# Fitting a minibinder to a bacterial four-helix bundle protein

The binder covers a mostly helical surface of its target, a bacterial four-helix bundle protein. This surface mixes arginines and lysines with exposed hydrophobic side chains and an aspartate.

Target sequence: MALDTKTFEELEAWKAGRKLRVFVFRQVVPSLISQKEFSLADQIKRASRSVTANIAEGHGRYHYRDNYKFCSNARGSLTETLDHLIVCEDDELIAPSIISEARTLFETALKILNGYMSWLERSAKIANAKPRP

Starting binder, 87 residues: SFSKEEILSDPVLGAAYRYLRELQAAARAGDIEALERIRERARRERAEAEAASGSSSEYEAEDGRMLFTFLKKVERSIDEELARLRS

A model of the two together, with the target as the first chain:
């Protein structure tokens, strides 16, 4: 469940995940449907939505440690999205240029998400060492 | 892995699955009236999908865009099949 706030929409990790999700929905899912690859289309559609949903849900959590756990789930969903793209490539379902662009979007999202998770981890340590009233 | 039930419950994939099955059956039977009925329904639902693509709900808008693109292809496929059957 995503919060309807501008705060998570400003997160670079969320924006990067969204760019990959939108790309998948515009360039990959329609092609899979036309090829009657319904199971693969369903899997990649759900995995790519799970990336941004988990980042948004984590952002709504009070504790940095809880946020980090949701971001870890988002990273898992991001990796799952890539695995489905590799299946598309191996089965020659999607043009190589589209797969190449999706990989670039994945790498950008992963780098930003990892940076955000590192920040959350450090912030959790500070909060535990200096409890707030 | 996903079940057929999960695919059929998805707003885009469920619709796509049902349309392709109906189209295949009508085309195999050479059923011009069924093809015309499917085309008219696709036109109406494509208009609904277009409206949904403007939704403030991001998931609804995404599904609307995907469904609109799919239904446009369904209509084109029916036009081609009707042309073949009437030639």

All structures and effects on binding here are computed by a model, not measured. Each candidate applies its edits to the template, the best design so far. Edits always belong to the binder, and target residues are labelled as such.

## Around the target's F38 and D42

What does V12→E + Y17→V do in binder helix 2?

Prediction: The pair is predicted to be very damaging. In the template, V12 grazes target I33 and K45, while Y17 rests on target F38. The candidate cannot be placed reliably, so there are no new contacts to show which edit is responsible.

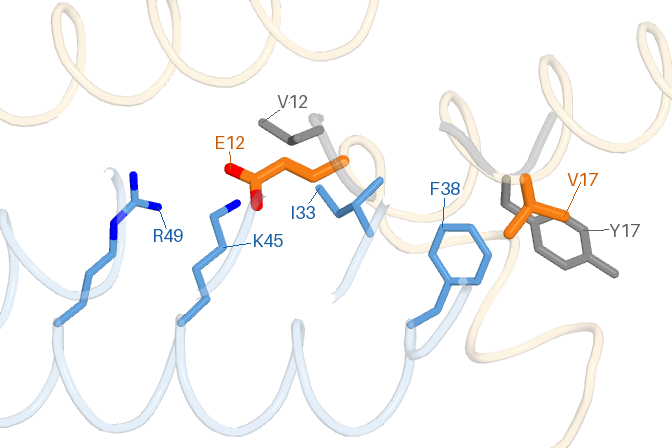
V12→E + Y17→V on the template's pose, with old side chains gray, new ones orange, and target I33, F38, K45 and R49 blue. Dashes in these pictures mark polar contacts in a single prediction; the discussion ignores those that don't recur across predictions.

How does E6→N in helix 1 fare?

Prediction: It is predicted to bind better. E6 forms a salt bridge with target R46 but also sits near the negative target D42. Neutral asparagine still lies against R46, suggesting that relief from repulsion outweighs the lost bridge. E6→N enters the template.

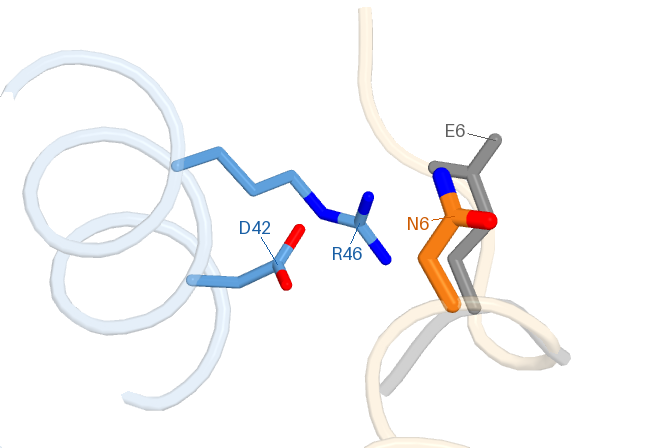
E6→N beside target D42 and R46.

What about I7→V, next along helix 1?

Prediction: The edit is predicted to be tolerated, with no clear gain, and is not kept. Valine holds on to target F38 and D42 but lets go of S39, and binder F2 leaves target Q43. Those lost contacts appear dispensable here.

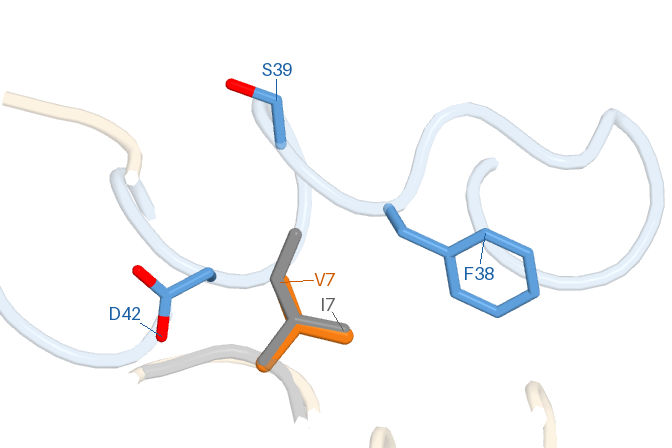
I7→V with target F38, S39 and D42.

What follows from Y17→V + R65→T, in helices 2 and 4?

Prediction: The modelled interaction gets weaker. V17 still reaches target F38. T65 removes a positive charge near target R26 and meets target F25, while binder Y59 gains contact with target R21. These contacts do not explain the decline, though valine may cover F38 less well than a ring.

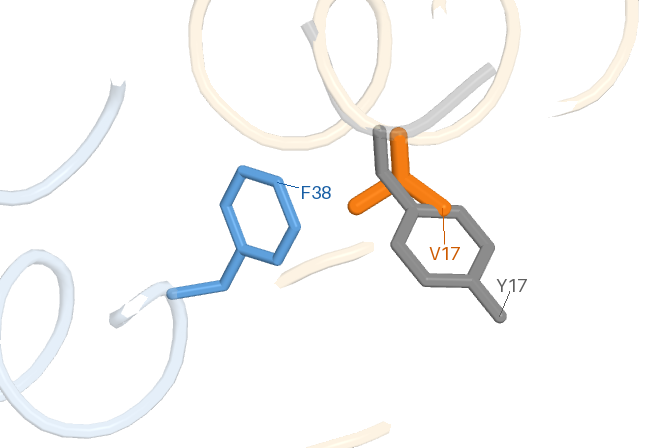
Y17→V against target F38.

How does the binder respond to I7→F + G64→P?

Prediction: It is predicted to bind worse. F7 touches the same target residues as isoleucine, and position 64 has no lasting contact either way. Binder Y59, however, trades its hold on target R49 for a hydrogen bond to target T52. Proline may distort helix 4, but its effect is not isolated.

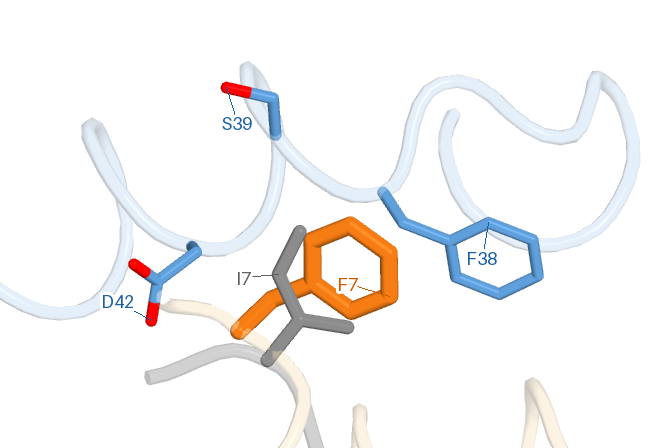
I7→F among target F38, S39 and D42.

What is the effect of L20→S in helix 2?

Prediction: The edit is predicted to be harmful. Leucine lies against target F38, whereas small, polar serine only skims target K36 and F38. Reduced hydrophobic cover is the likely cost.

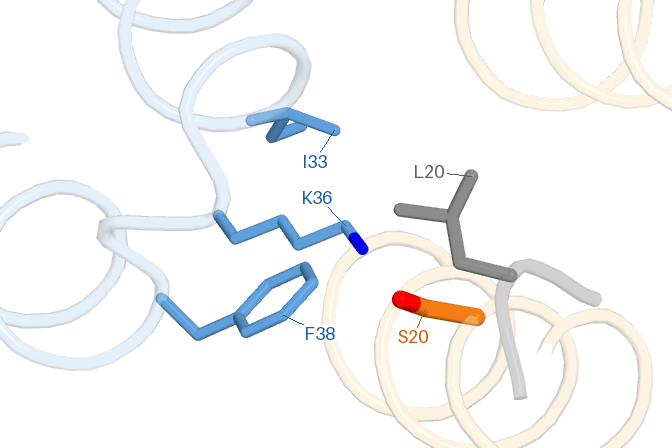
L20→S near target I33, K36 and F38.

And L13→A, in the same helix?

Prediction: The modelled interaction gets much weaker. L13 nestles among target I33, A41 and D42, and with alanine no dependable binding arrangement emerges. The leucine probably serves as an anchor that a methyl group cannot replace.

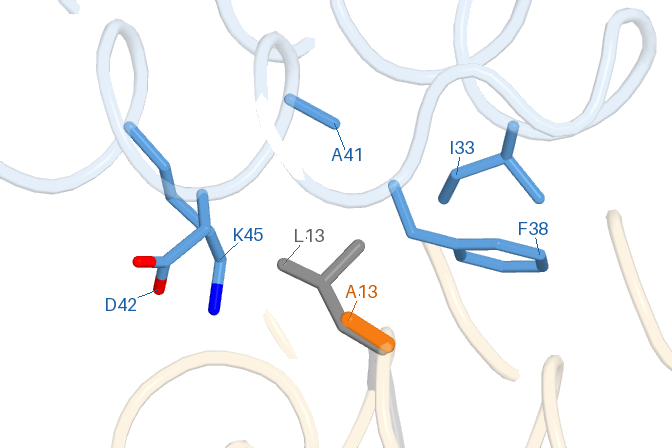
L13→A on the template's pose, with target I33, A41 and D42.

## From the target's K36 loop to its R21 and R49

What happens with Q24→E + A47→P, in helices 2 and 3?

Prediction: The pair is predicted to be advantageous. Q24 has no steady partner, but E24 forms a salt bridge with target K36. Position 47 stays out of contact, while packing fades between binder I7 and target S39, and between binder L20 and target F38. The new charge pair is a plausible cause, though neither edit is tried alone. Both join the template.

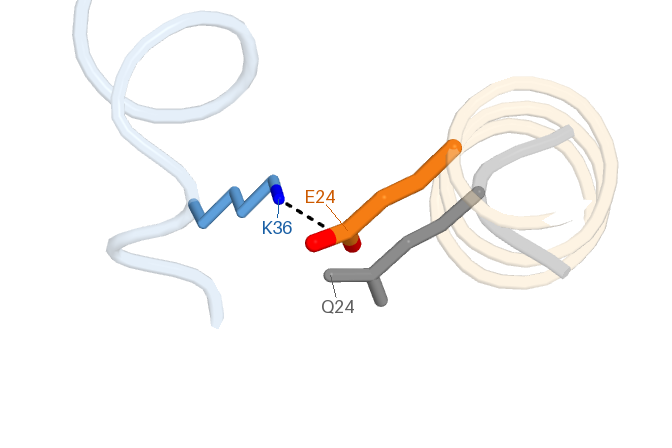
Q24→E beside target K36.

How does I7→T + Y59→A compare?

Prediction: It is predicted to bind far worse. T7 still meets target F38, and binder L20 returns to it. In helix 4, A59 keeps its backbone hydrogen bond to target R49 but loses tyrosine's packing and its bond to the R49 backbone. Binder E62 also stops packing against target R21. The missing ring may matter most, although threonine could contribute.

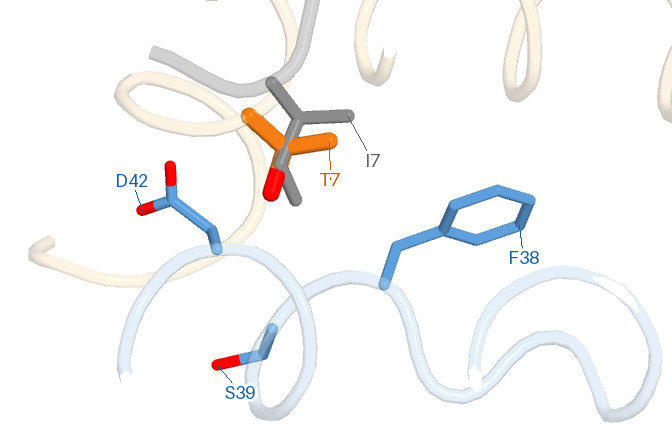
I7→T with target F38, S39 and D42.

What comes of N6→W + E62→Y?

Prediction: Together they are predicted to be very harmful. In the template, N6 touches target R46, and E62 in helix 4 pairs with target R21 and R49 while resting on F25. The candidate's placement is uncertain. Lost negative charge, added bulk or both could be responsible.

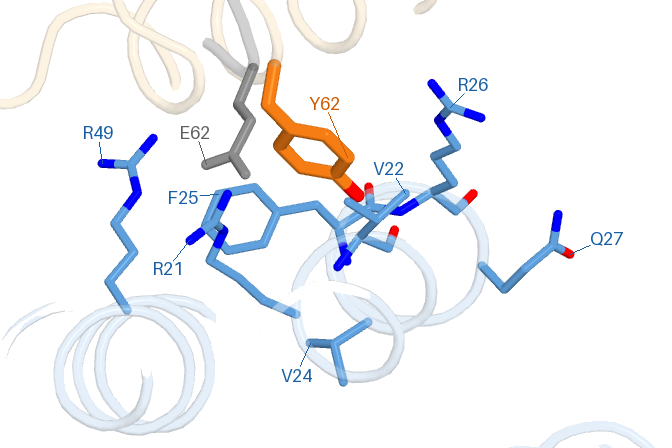
E62→Y on the template's pose, near target R21, F25 and R49.

## Along binder helix 4

What does L20→S + M66→L do?

Prediction: The modelled interaction gets stronger. L66 keeps methionine's contacts with target F25 and V29 and adds P30. Position 20, already marginal in this template, stays so as serine. Binder I7 and A16 gain packing on target S39 and F38 respectively, while binder E58 loses packing on target R18. Since L20→S alone is unfavorable on an earlier template, M66→L is the likelier contributor, but it is not isolated. Both are carried forward.

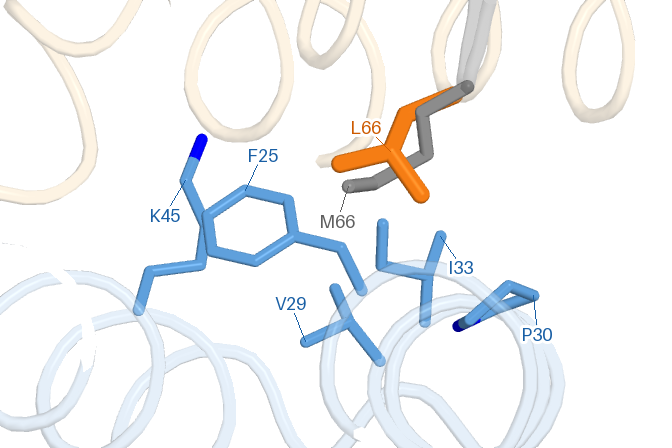
M66→L against target F25, V29 and P30.

What is the result of D63→E + F70→L?

Prediction: This candidate is predicted to bind much worse. E63 preserves the salt bridges to target K45 and R49 and adds packing on R49, but binder Y59 loses its bond to that arginine's backbone. L70 falls short of target I33, which phenylalanine reaches. Either the longer acid or the smaller hydrophobe could spoil the fit.

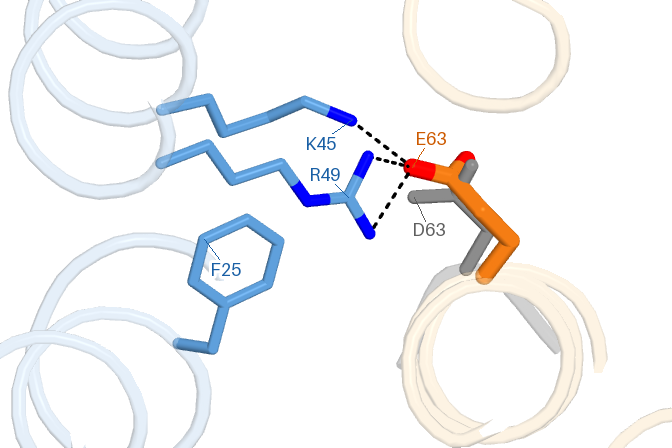
D63→E with target F25, K45 and R49.

How does L66→W fare?

Prediction: It is predicted to be severely damaging. Tryptophan keeps target F25 but exchanges V29 and P30 for I33, which binder F70 no longer touches. Binder N6, D10 and V12 gain contacts while L13 and Y59 lose some, suggesting that the large ring shifts the whole interface.

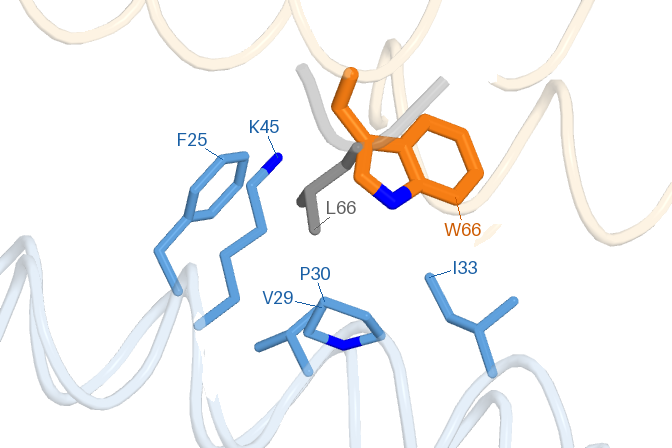
L66→W among target F25, V29, P30 and I33.

What about R65→W, next door?

Prediction: The edit is predicted to be harmless. Arginine sits near the equally positive target R26, whereas tryptophan lies against target R26 and P30. Binder E58 also regains packing on target R18. These seemingly favorable contacts bring no clear benefit, so the template keeps R65.

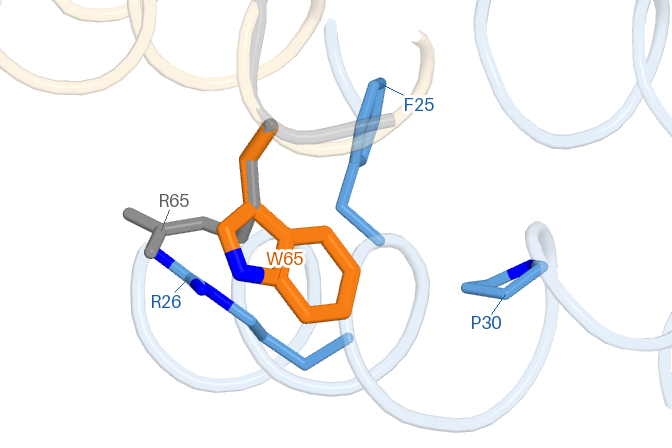
R65→W beside target F25, R26 and P30.

What changes with D63→H + R65→Y?

Prediction: The modelled interaction gets far weaker. H63 hydrogen-bonds to target K45 and leans on target R49, but the salt bridges disappear, as do binder Y59's hydrogen bonds to R49. Y65 rests on target R26. Because position 65 accepts tryptophan, the lost acid is the more probable cause.

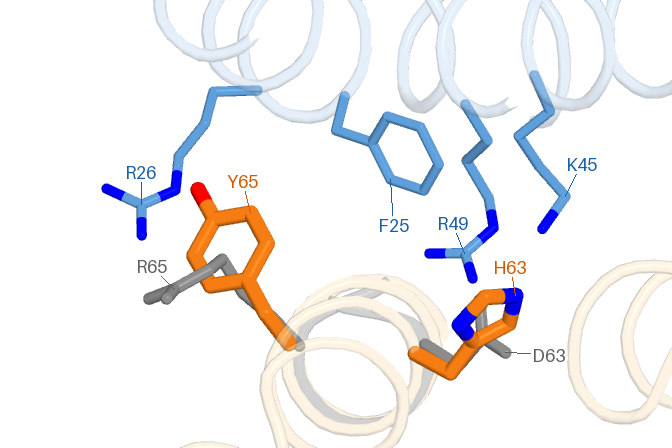
D63→H + R65→Y with target F25, R26, K45 and R49.

## Binder loops and helices 2 and 4

Where does F2→H + L13→Y lead?

Prediction: The pair is predicted to be highly damaging. H2 loses phenylalanine's contact with target S39. The binder adopts a different pose, with Y13 against target I112, G115 and Y116 instead of I33, A41, D42 and K45. Tyrosine may be too large for the original site, though the edits cannot be separated.

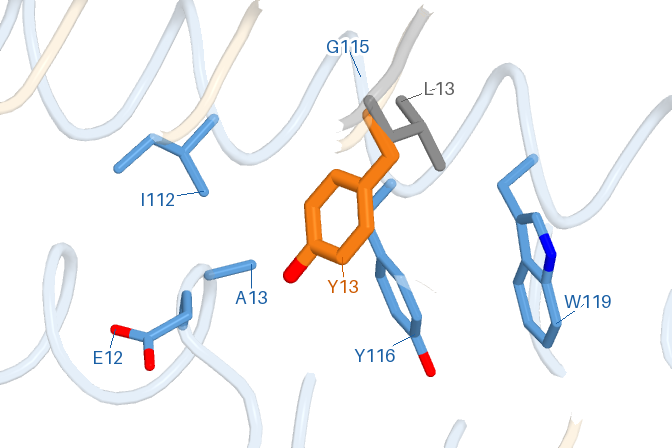
L13→Y near target I112, G115 and Y116, with the template overlaid on the candidate's pose.

How does D10→E + L66→R turn out?

Prediction: It is predicted to bind far worse. The template's loop residue D10 pairs with target K45, and its L66 covers target F25, V29 and P30. No convincing complex emerges for the candidate. Arginine plausibly suits that hydrophobic patch poorly, especially beside target R26, but E10 may also contribute.

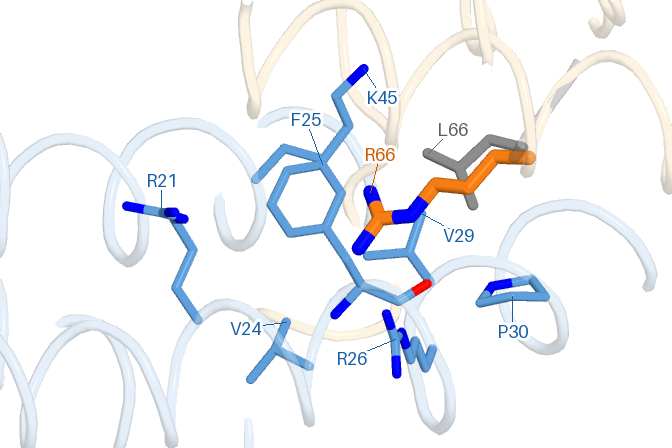
L66→R on the template's pose, near target F25, R26, V29 and P30.

What follows from D10→N + Y59→H?

Prediction: These edits are predicted to be very harmful. N10 avoids repulsion from target D42, which binder F2 now touches, but its salt bridge to target K45 becomes a hydrogen bond. H59 retains packing and its own backbone bond to target R49, yet loses the bond to the R49 backbone. Either polar loss could matter.

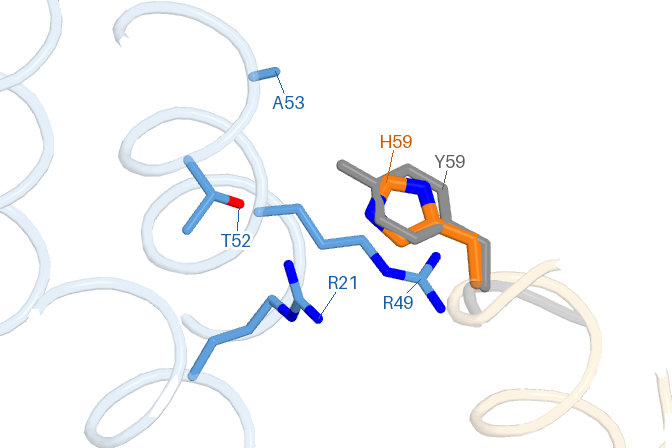
Y59→H with target R21, R49, T52 and A53.

What does E62→R do?

Prediction: The modelled interaction gets much weaker. Glutamate bridges target R21 and R49, and with arginine the binder has no trustworthy placement. Putting a positive charge between these arginines probably turns attraction into repulsion.

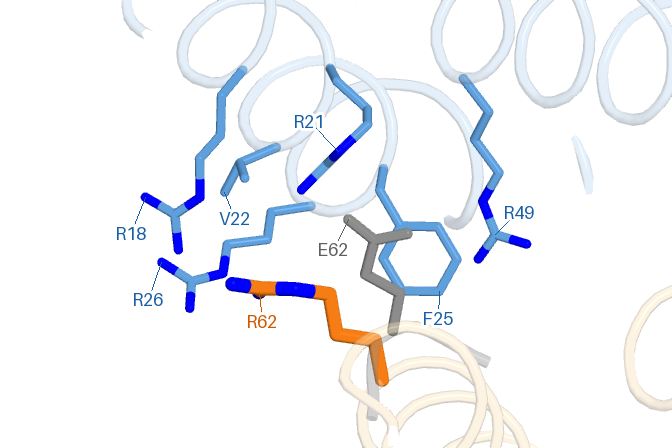
E62→R on the template's pose, with target R21, F25 and R49.

## The whole interface

The best design carries E6→N + L20→S + Q24→E + A47→P + M66→L. It is predicted to bind far better than the start, with a confidently modelled interface.

Final binder: SFSKENILSDPVLGAAYRYSRELEAAARAGDIEALERIRERARRERPEAEAASGSSSEYEAEDGRLLFTFLKKVERSIDEELARLRS

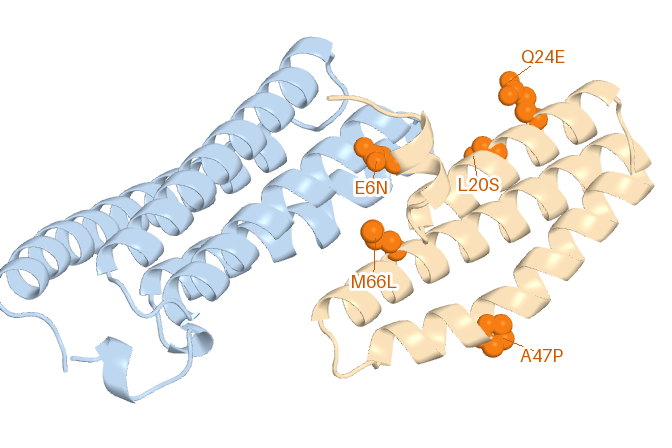
The final complex, with the target pale blue, the binder pale orange and side chains that differ from the start as orange spheres.

The predictions favor acids facing the target's basic residues: binder E62 between target R21 and R49, and binder D63 between target K45 and R49. Binder D10, E24 and E58 extend this pattern, though their individual worth is untested. At binder position 6, near target D42, neutral asparagine is preferred to glutamate.

They also favor well-fitted hydrophobic groups: leucine at binder positions 13 and 66 and, on evidence from paired edits, binder Y17, Y59 and F70 against target F38, R49 and I33 respectively. There is some freedom at binder position 7, which accepts valine, and 65, which accepts tryptophan.

The clearest changes to avoid in the binder are shrinking L13 to alanine, enlarging L66 to tryptophan and reversing the charge of E62.